The target is a YbhB/YbcL family Raf kinase inhibitor-like protein from Actinomycetes, or possibly one domain of it.

Target sequence: MQLTSQALTDGEAIPLEFAEPSSGGENTIPDLAWSGAPDGTKSYALTVYDPDAPTGSGFWHWVAFDIPTSVTDIEKGGALESPAREWENDYGYKGYGGAAPPAGRTHRYIHTVHALNVEKLEVPEGATQTQARFMLMAAQIDSASITPVSSQPEED

Starting design, an 87-residue minibinder: VDREFSERAERLAKVFFAAVAEFFEQQQRQKRFIREVMRRIEEGGDSEYLRELLERLMRKMEKQAREFMELFAFFMALMREAARRNQ

Predicted complex (target, then binder):
């Protein structure tokens, strides 16, 4: 399975337009395209995860799932449409939230596409992000990631 | 016991125990952050800033514990339904 982007490259800086507004960005979803899903794939999920956030538990920037197999890309600034669902991110709202690393730090932002063996996850209305991610992991049969980074200048 | 159902139950349990391990690791890291902030307060650091930071860390730790308890209840309900279907 492969995940690619025109805007994002492993180990390279995330362009500012995709960052969170408090970091000077526009909160724009980057372009993403994926291919090579295994037999048995019935839907996709997309996540963006910062493992380096100094919280002890990282920071989930995006949790989306129930993406139909007919959908294999998202344009820059695009949106996921029904039946895809977006769950609460760690900023406290549904959808994508851009990178916002603390001053003087470089964080990884792991963008992952997940191939799932169900068409729709059994995530009931009102479920927590933790329950959603649990069901996502239980249904995953393959994944691919790209891991750009983001930094903020040190402040004194 | 239906083979497909048994394999799904085993997969759910495997993922759940991984989540349990992750939760314990997160709690240990959060406790270390909290201890460090408390140590800075004791050493006469900016107590207003450090107190606010401590409150945020404690709220996050509490939120994560609540979400884990809800995950545990959710997992137990899935396992009880599994047992009911296999009577």
């Amino acid at each position: 399975m492969q995940l690619t982007s025109q805007a994002l490259t492993d180990g390279e800086a995330i362009p500012l337009e995709f960052a969170e507004p408090s970091s000077g960005g526009e909160n724009t979803i980057p372009d993403l395209a994926w291919s090579g899903a295994p037999d048995g794939t019935k839907s996709y999920a997309l996540t963006v995860y910062d493992p380096d956030a100094p919280t002890g538990s990282g920071f989930w920037h995006w949790v989306a799932f129930d993406i139909p197999t007919s959908v294999t890309d998202i344009e820059k600034g695009g949106a996921l449409e029904s039946p895809a669902r977006e769950w609460e991110n760690d900023y406290g709202y549904k959808g994508y939230g851009g990178a916002a690393p603390p001053a003087g730090r470089t964080h990884r932002y792991i963008h992952t596409v997940h191939a799932l063996n169900v068409e729709k996850l059994e995530v009931p209305e009102g479920a927590t992000q933790t329950q959603a991610r649990f069901m996502l992991m239980a249904a995953q049969i393959d994944s691919a990631s790209i891991t750009p980074v983001s930094s903020q200048p040190e402040e004194d | 016991v239906d083979r497909e159902f048994s394999e799904r139950a085993e997969r759910l349990a495997k993922v759940f125990f991984a989540a349990v391990a992750e939760f314990f690791e997160q709690q240990q890291r959060q406790k270390r952050f909290i201890r460090e902030v408390m140590r800075r307060i004791e050493e006469g650091g900016d107590s207003e800033y450090l107190r606010e930071l401590l409150e945020r860390l404690m709220r996050k730790m509490e939120k994560q514990a609540r979400e884990f308890m809800e995950l545990f209840a959710f997992f137990m309900a899935l396992m009880r339904e599994a047992a009911r279907r296999n009577q």

The site has two main parts: a helix bearing the target's Thr130, Gln131, Phe134, Met135, Met137 and Ala138, and a loop running from Pro54 to Gly58. Two binder helices lie across them.

All structures here are computed, and every verdict on binding comes from calculation rather than experiment. Each design is compared with the template, the best design up to that point. Mutations are always in the binder.

## Design 1: Leu71Phe

Q: Leu71, on the binder's second helix, packs against the target's Thr130, Gln131 and Phe134. What does Leu71Phe do?

A: It is predicted to weaken binding greatly, and no reliable pose emerges. A rigid ring may be too bulky for a space that leucine already fills.

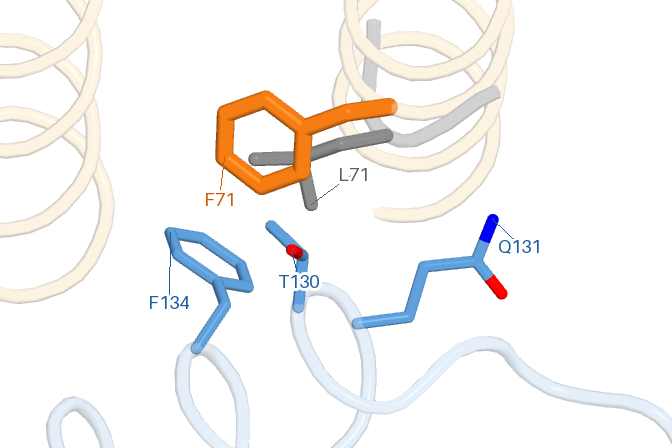
Leu71Phe beside the target's Thr130, Gln131 and Phe134, with the old side chain gray, the new one orange and target residues blue. These views use one predicted model apiece and draw its polar contacts as dashes; the text follows the consensus of the predictions, so the two can differ.

## Design 2: Arg29Glu

Q: Arg29, on the first helix, rests against the target's Gly56 and hydrogen-bonds to its backbone. How does Arg29Glu fare?

A: The mutation is predicted to be deleterious, and the binder's placement becomes uncertain. Glutamate is shorter and cannot donate a hydrogen bond to a backbone carbonyl, so it probably loses arginine's hold on the loop.

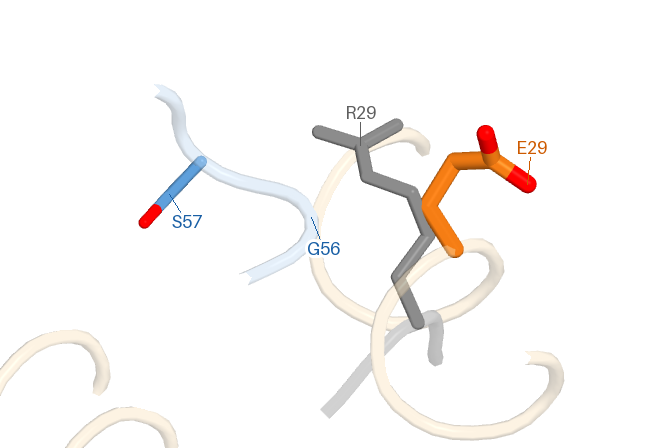
Arg29Glu with the target's Gly56 and Ser57.

## Design 3: Lys60Thr

Q: Lys60, on the second helix, lies against the target's Thr55. What follows from Lys60Thr?

A: Binding is predicted to weaken. Thr60 only grazes Thr55. The binder's Gln64 also loses its hydrogen bond to the target's Ser57, and its Glu67 loses contacts with Thr128 and Thr130. Lysine's long chain may help seat this whole stretch of helix.

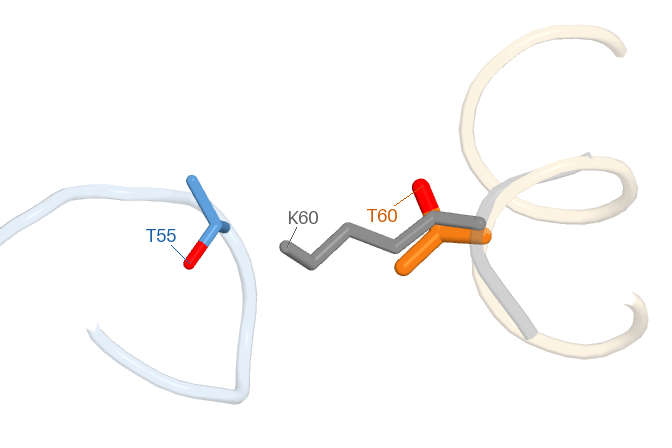
Lys60Thr near the target's Thr55, with the old binder laid onto the new pose.

## Design 4: Glu67Leu

Q: Glu67, on the second helix, touches the target's Thr128 and hydrogen-bonds to Thr130. What is the effect of Glu67Leu?

A: It is predicted to be strongly deleterious, leaving no dependable pose. Leucine offers nothing to a threonine hydroxyl, which suggests that this spot needs a polar partner.

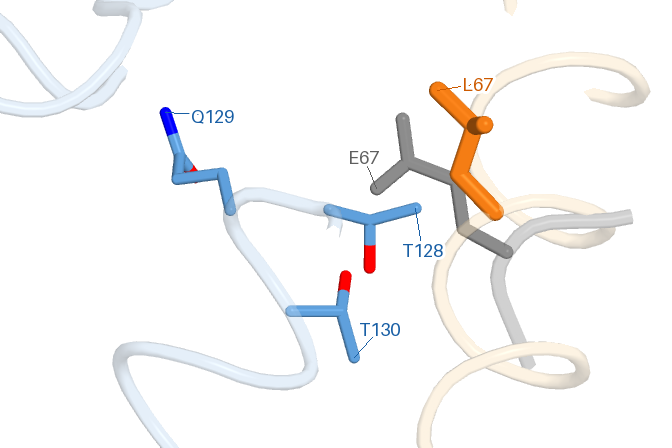
Glu67Leu laid onto the earlier design's pose, with the target's Thr128, Gln129 and Thr130.

## Design 5: Arg29Phe

Q: Arg29 both packs and hydrogen-bonds at the target's Gly56. What happens with Arg29Phe?

A: This design is predicted to weaken binding sharply, and its docking is unresolved. A ring could supply packing but, like glutamate, cannot replace the hydrogen bond. Both results point to the value of a long donor here.

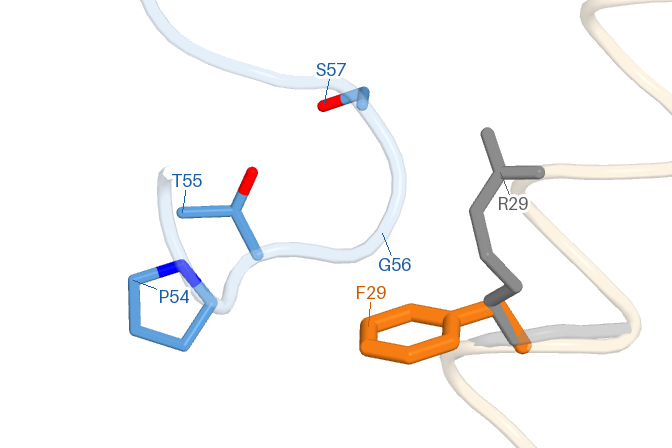
Arg29Phe laid onto the earlier design's pose, with the target's Pro54 through Ser57.

## Design 6: Gln26Asp

Q: Gln26, on the first helix, contacts the target's Gly56 and Ser57. How does Gln26Asp compare?

A: It is predicted to be roughly neutral, so the template stays. The shorter aspartate keeps Ser57 but gives up Gly56, a contact that apparently matters little from this position.

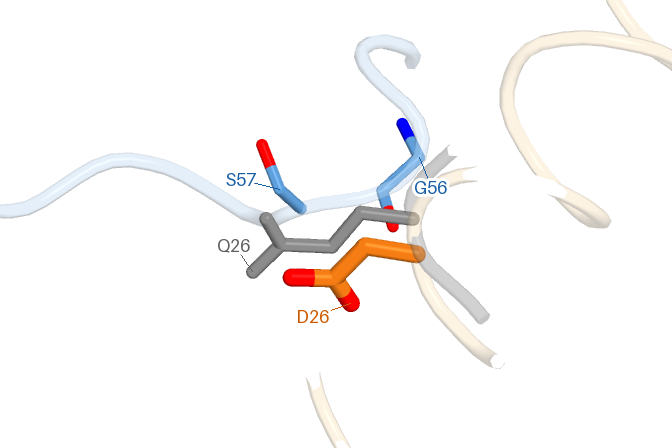
Gln26Asp with the target's Gly56 and Ser57.

## Design 7: Met38Arg

Q: Met38, on the first helix, has no consistent contact with the target. What does Met38Arg do?

A: It is predicted to strengthen binding and becomes the new template. Arg38 makes no lasting contact either, so the interface does not explain the gain. An effect on the binder's own fold or surface charge is possible.

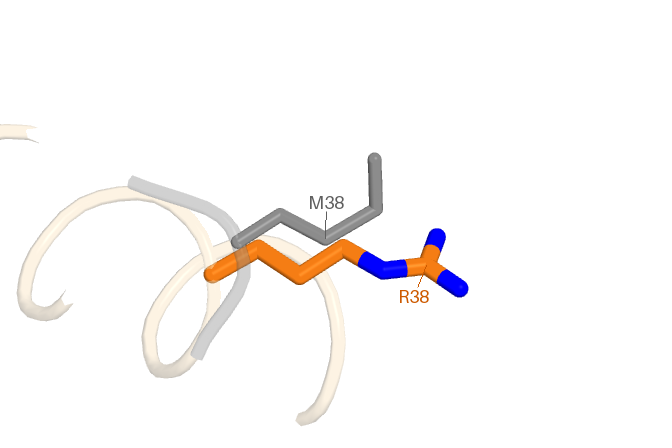
Met38Arg, with no target residue close enough to be drawn.

## Design 8: Phe74Met

Q: Phe74, on the second helix, packs against the target's Gln131, Phe134 and Met135 in this template. How does Phe74Met fare?

A: The mutation is predicted to be beneficial and is carried forward alongside Arg38. Met74 keeps Gln131 and Met135 but lets go of Phe134. A slimmer, flexible side chain may settle against the target helix more comfortably, even while touching less of it.

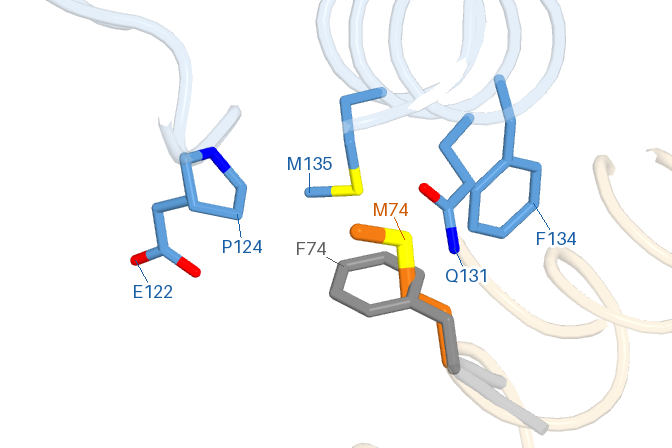
Phe74Met with the target's Glu122, Pro124, Gln131, Phe134 and Met135.

## Design 9: Phe75Gln

Q: Phe75, the next residue along, only brushes the target's Phe134. What follows from Phe75Gln?

A: Binding is predicted to weaken greatly, with no convincing pose. So faint a contact hardly accounts for that. The ring may instead support packing between the binder's helices, which a polar glutamine would disturb.

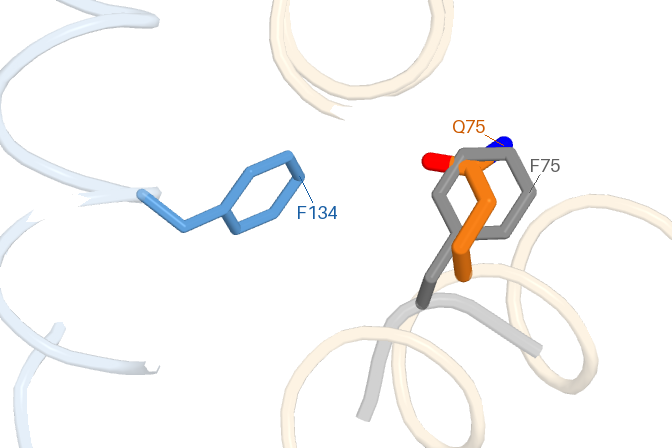
Phe75Gln laid onto the earlier design's pose, with the target's Phe134.

## Design 10: Arg11Tyr

Q: Arg11, on the first helix, hydrogen-bonds to the target backbone at Ala138 and Gln140 in the starting design, but only skims Ala138 in this template. What is the effect of Arg11Tyr?

A: It is predicted to be highly deleterious, and the binder cannot be placed with confidence. Tyrosine may lack the flexible reach needed to approach the backbone at the end of the target helix.

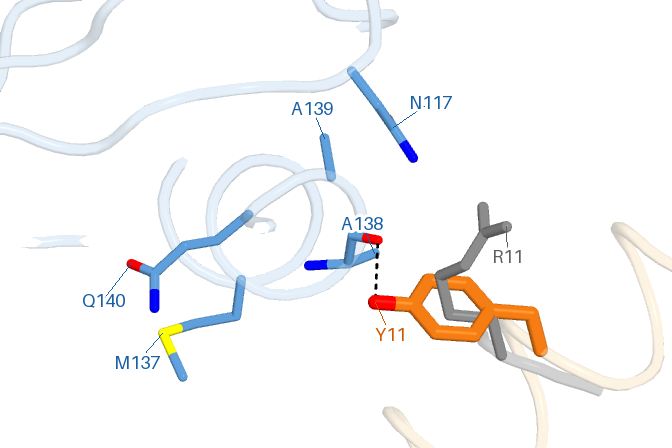
Arg11Tyr with the target's Asn117 and Met137 through Gln140.

## Design 11: Gln26Asn + Leu78Tyr

Q: Gln26 contacts the target's Gly56 and Ser57, while Leu78, on the second helix, lightly touches Phe134 and Met135. What happens with Gln26Asn + Leu78Tyr?

A: The pair is predicted to weaken binding markedly. Asn26 keeps only Ser57, and Tyr78 just reaches the target's Glu122. The binder's Leu12 gains contact with Ala138 and its Met74 with Phe134, but its Phe33 leaves Thr55 and Gly56, and its Glu67 loses a hydrogen bond to the Thr130 backbone.

The binder seems to shift toward the target helix at the loop's expense. Since the similarly sized Asp26 is tolerated, tyrosine is the likelier cause, but neither mutation is tested alone.

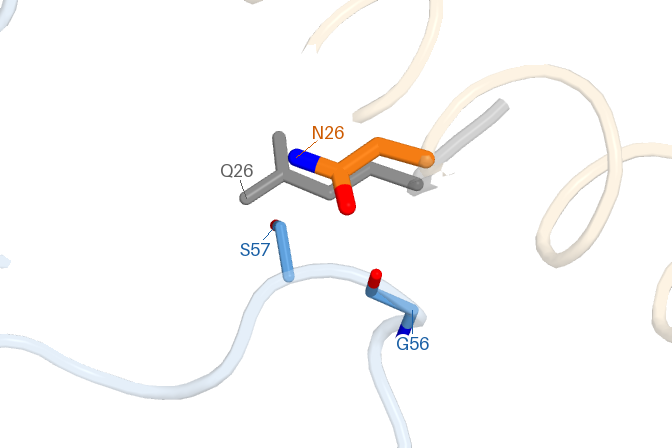
Gln26Asn with the target's Gly56 and Ser57.

## Design 12: Phe75Leu

Q: Phe75 sits at the fringe of the target's Phe134. How does Phe75Leu compare?

A: It is predicted to be strongly deleterious, again without a trustworthy pose. Leucine is hydrophobic yet fares as poorly as glutamine, so the size or shape of the ring probably matters, perhaps within the binder itself.

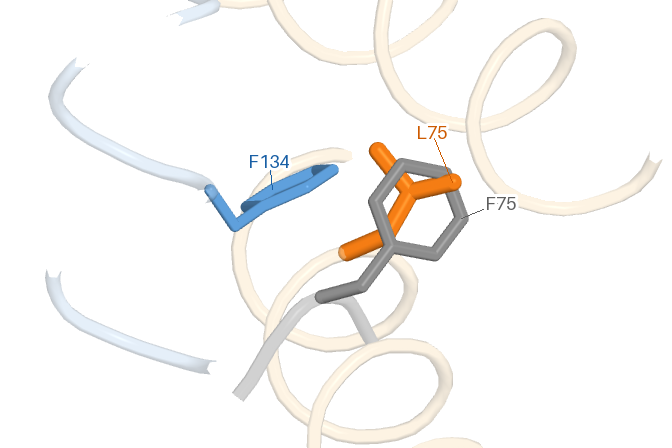
Phe75Leu with the target's Phe134.

## Design 13: Arg11Ala

Q: Arg11 makes only glancing contact with the target's Ala138. What does Arg11Ala do?

A: Binding is predicted to weaken, though less than with tyrosine. Ala11 still grazes Ala138, but far away the binder's Gln26 and Arg29 stop packing on Gly56, and its Phe33 on Thr55. Arginine's reach may steady the lie of the whole first helix.

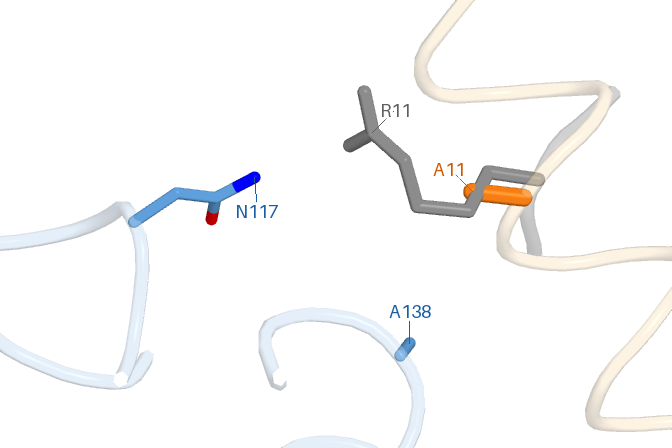
Arg11Ala with the target's Asn117 and Ala138.

## Design 14: Gln26Tyr + Arg29Gln

Q: Gln26 lies against the target's Gly56 and Ser57, and Arg29 hydrogen-bonds to the Gly56 backbone. How does Gln26Tyr + Arg29Gln fare?

A: Together they are predicted to weaken binding severely, and no clear pose is found. Glutamine can donate a hydrogen bond but may fall short of the loop, while tyrosine may crowd it. Their effects cannot be separated.

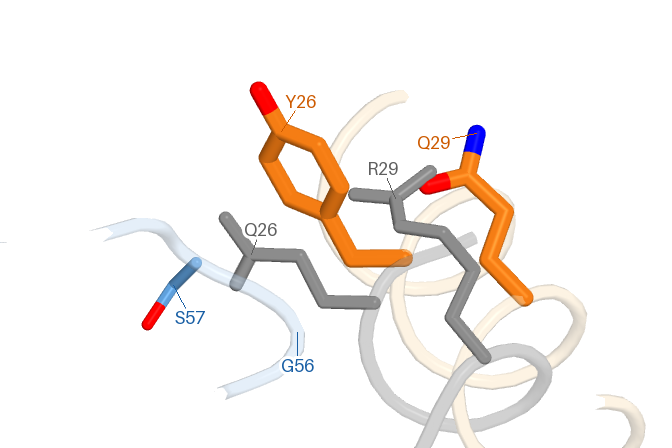
Gln26Tyr + Arg29Gln with the target's Gly56 and Ser57.

## Design 15: Phe16Ile + Leu57Glu

Q: Phe16, on the first helix, packs on the target's Phe134, and Leu57, on the second, brushes Pro54 and Thr55. What follows from Phe16Ile + Leu57Glu?

A: The combination is predicted to be highly deleterious, with the docking left in doubt. It removes an aromatic partner from Phe134 and puts a charge near the nonpolar Pro54. Either change could be responsible.

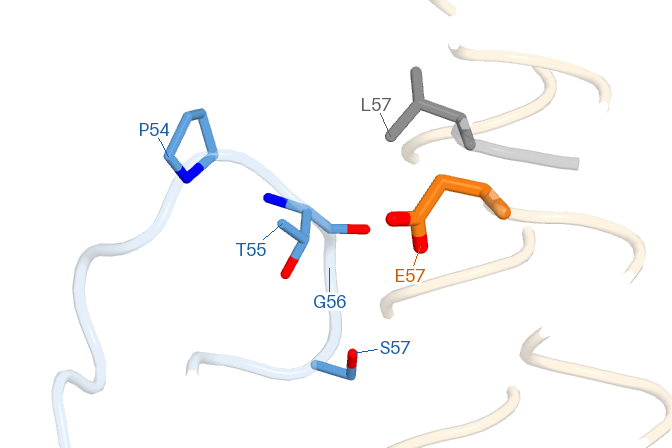
Leu57Glu with the target's Pro54 through Ser57.

## Design 16: Leu57His

Q: Leu57 lies at the edge of the target's Pro54 and Thr55. What is the effect of Leu57His?

A: It is predicted to weaken binding greatly, and no reliable pose emerges. This position likely needs a nonpolar side chain, whether to shelter the loop or to hold the binder's helices together. That fits the previous design without clearing Phe16Ile.

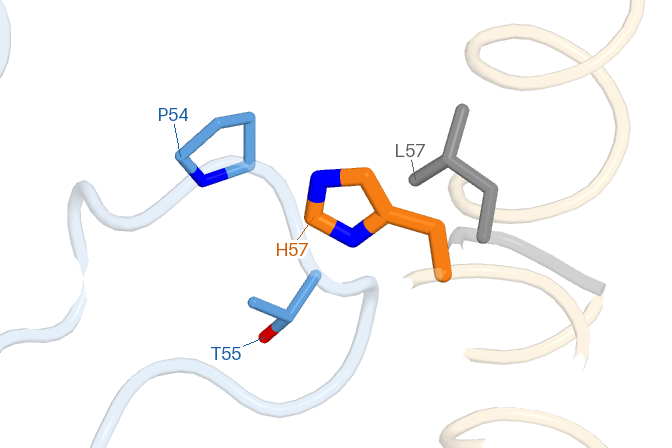
Leu57His with the target's Pro54 and Thr55.

## Design 17: Phe33Lys

Q: Phe33, on the first helix, covers the target's Pro54, Thr55 and Gly56. What happens with Phe33Lys?

A: The mutation is predicted to be strongly deleterious, and the binder's position is uncertain. Aromatic rings pack well against proline and flat stretches of backbone, and a thin, charged lysine probably cannot provide that surface.

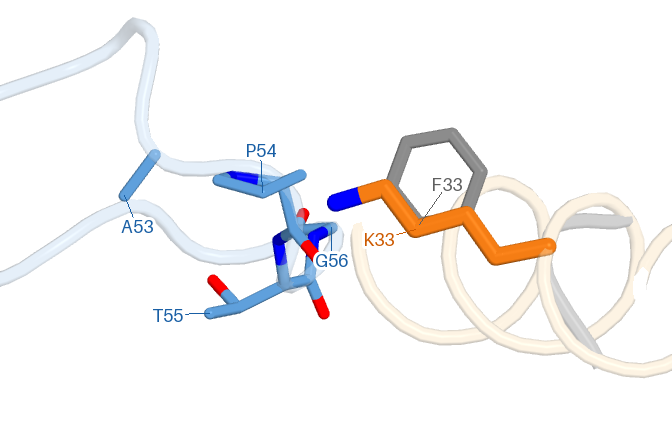
Phe33Lys laid onto the earlier design's pose, with the target's Ala53 through Gly56.

## Design 18: Lys14Glu + Phe23His

Q: Neither Lys14 nor Phe23, both on the first helix, keeps up any contact with the target. How does Lys14Glu + Phe23His compare?

A: The pair is predicted to strengthen binding and is adopted. Neither new residue makes a persistent contact, but the binder's Arg11 now packs on the target's Ala138 and hydrogen-bonds to the Met137 backbone. Glu14, one turn away, might help orient that arginine, though the gain cannot be assigned to either mutation.

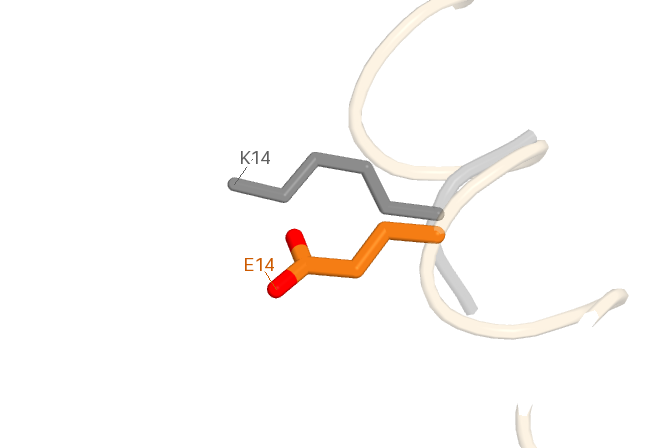
Lys14Glu, with no target residue close enough to be drawn.

## What this target wants

The best design carries Lys14Glu + Phe23His + Met38Arg + Phe74Met. It is predicted to bind far more strongly than the starting design, and its interface is modelled with confidence.

Final sequence: VDREFSERAERLAEVFFAAVAEHFEQQQRQKRFIREVRRRIEEGGDSEYLRELLERLMRKMEKQAREFMELFAMFMALMREAARRNQ

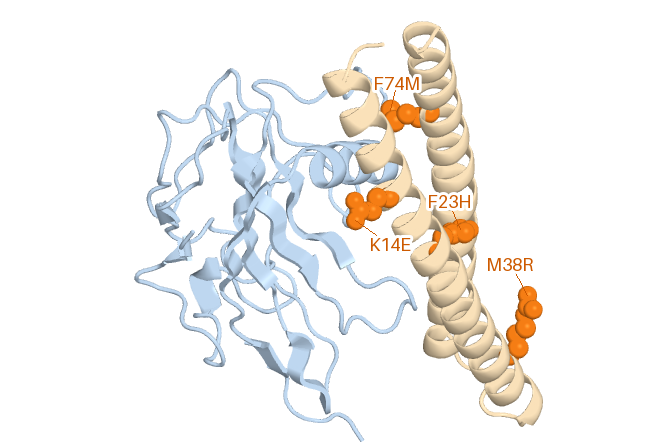
The whole final complex, with the target pale blue, the binder pale orange and side chains that differ from the start as orange spheres.

At the target helix, the predictions favor a well-fitted hydrophobic patch. The binder's Leu12, Val15, Phe16 and Leu71 surround Phe134, while its Met74 and Leu78 meet Met135. Leucine at 71 and methionine at 74 are both preferred to phenylalanine. Polar residues frame the patch: the binder's Arg8 forms a salt bridge with Glu122, its Arg11 reaches the Met137 backbone, and its Glu67 and Glu70 hydrogen-bond to Thr130 and Gln131, respectively.

At the target loop, they favor an aromatic Phe33 over Pro54 to Gly56, flanked by long polar side chains. The binder's Arg29, Gln30 and Lys60 hydrogen-bond to the loop backbone, its Gln64 to Ser57, and Lys60 also pairs with the target's Asp90. Binder position 26 tolerates aspartate.

The predictions argue against replacing the binder's Arg11, Arg29 or Lys60 with residues of shorter reach, making 67 nonpolar, or making 33 or 57 polar. They also favor keeping Phe75, despite its slight contact. Positions away from the interface deserve attention too, since three of the four retained mutations make no steady contact with the target.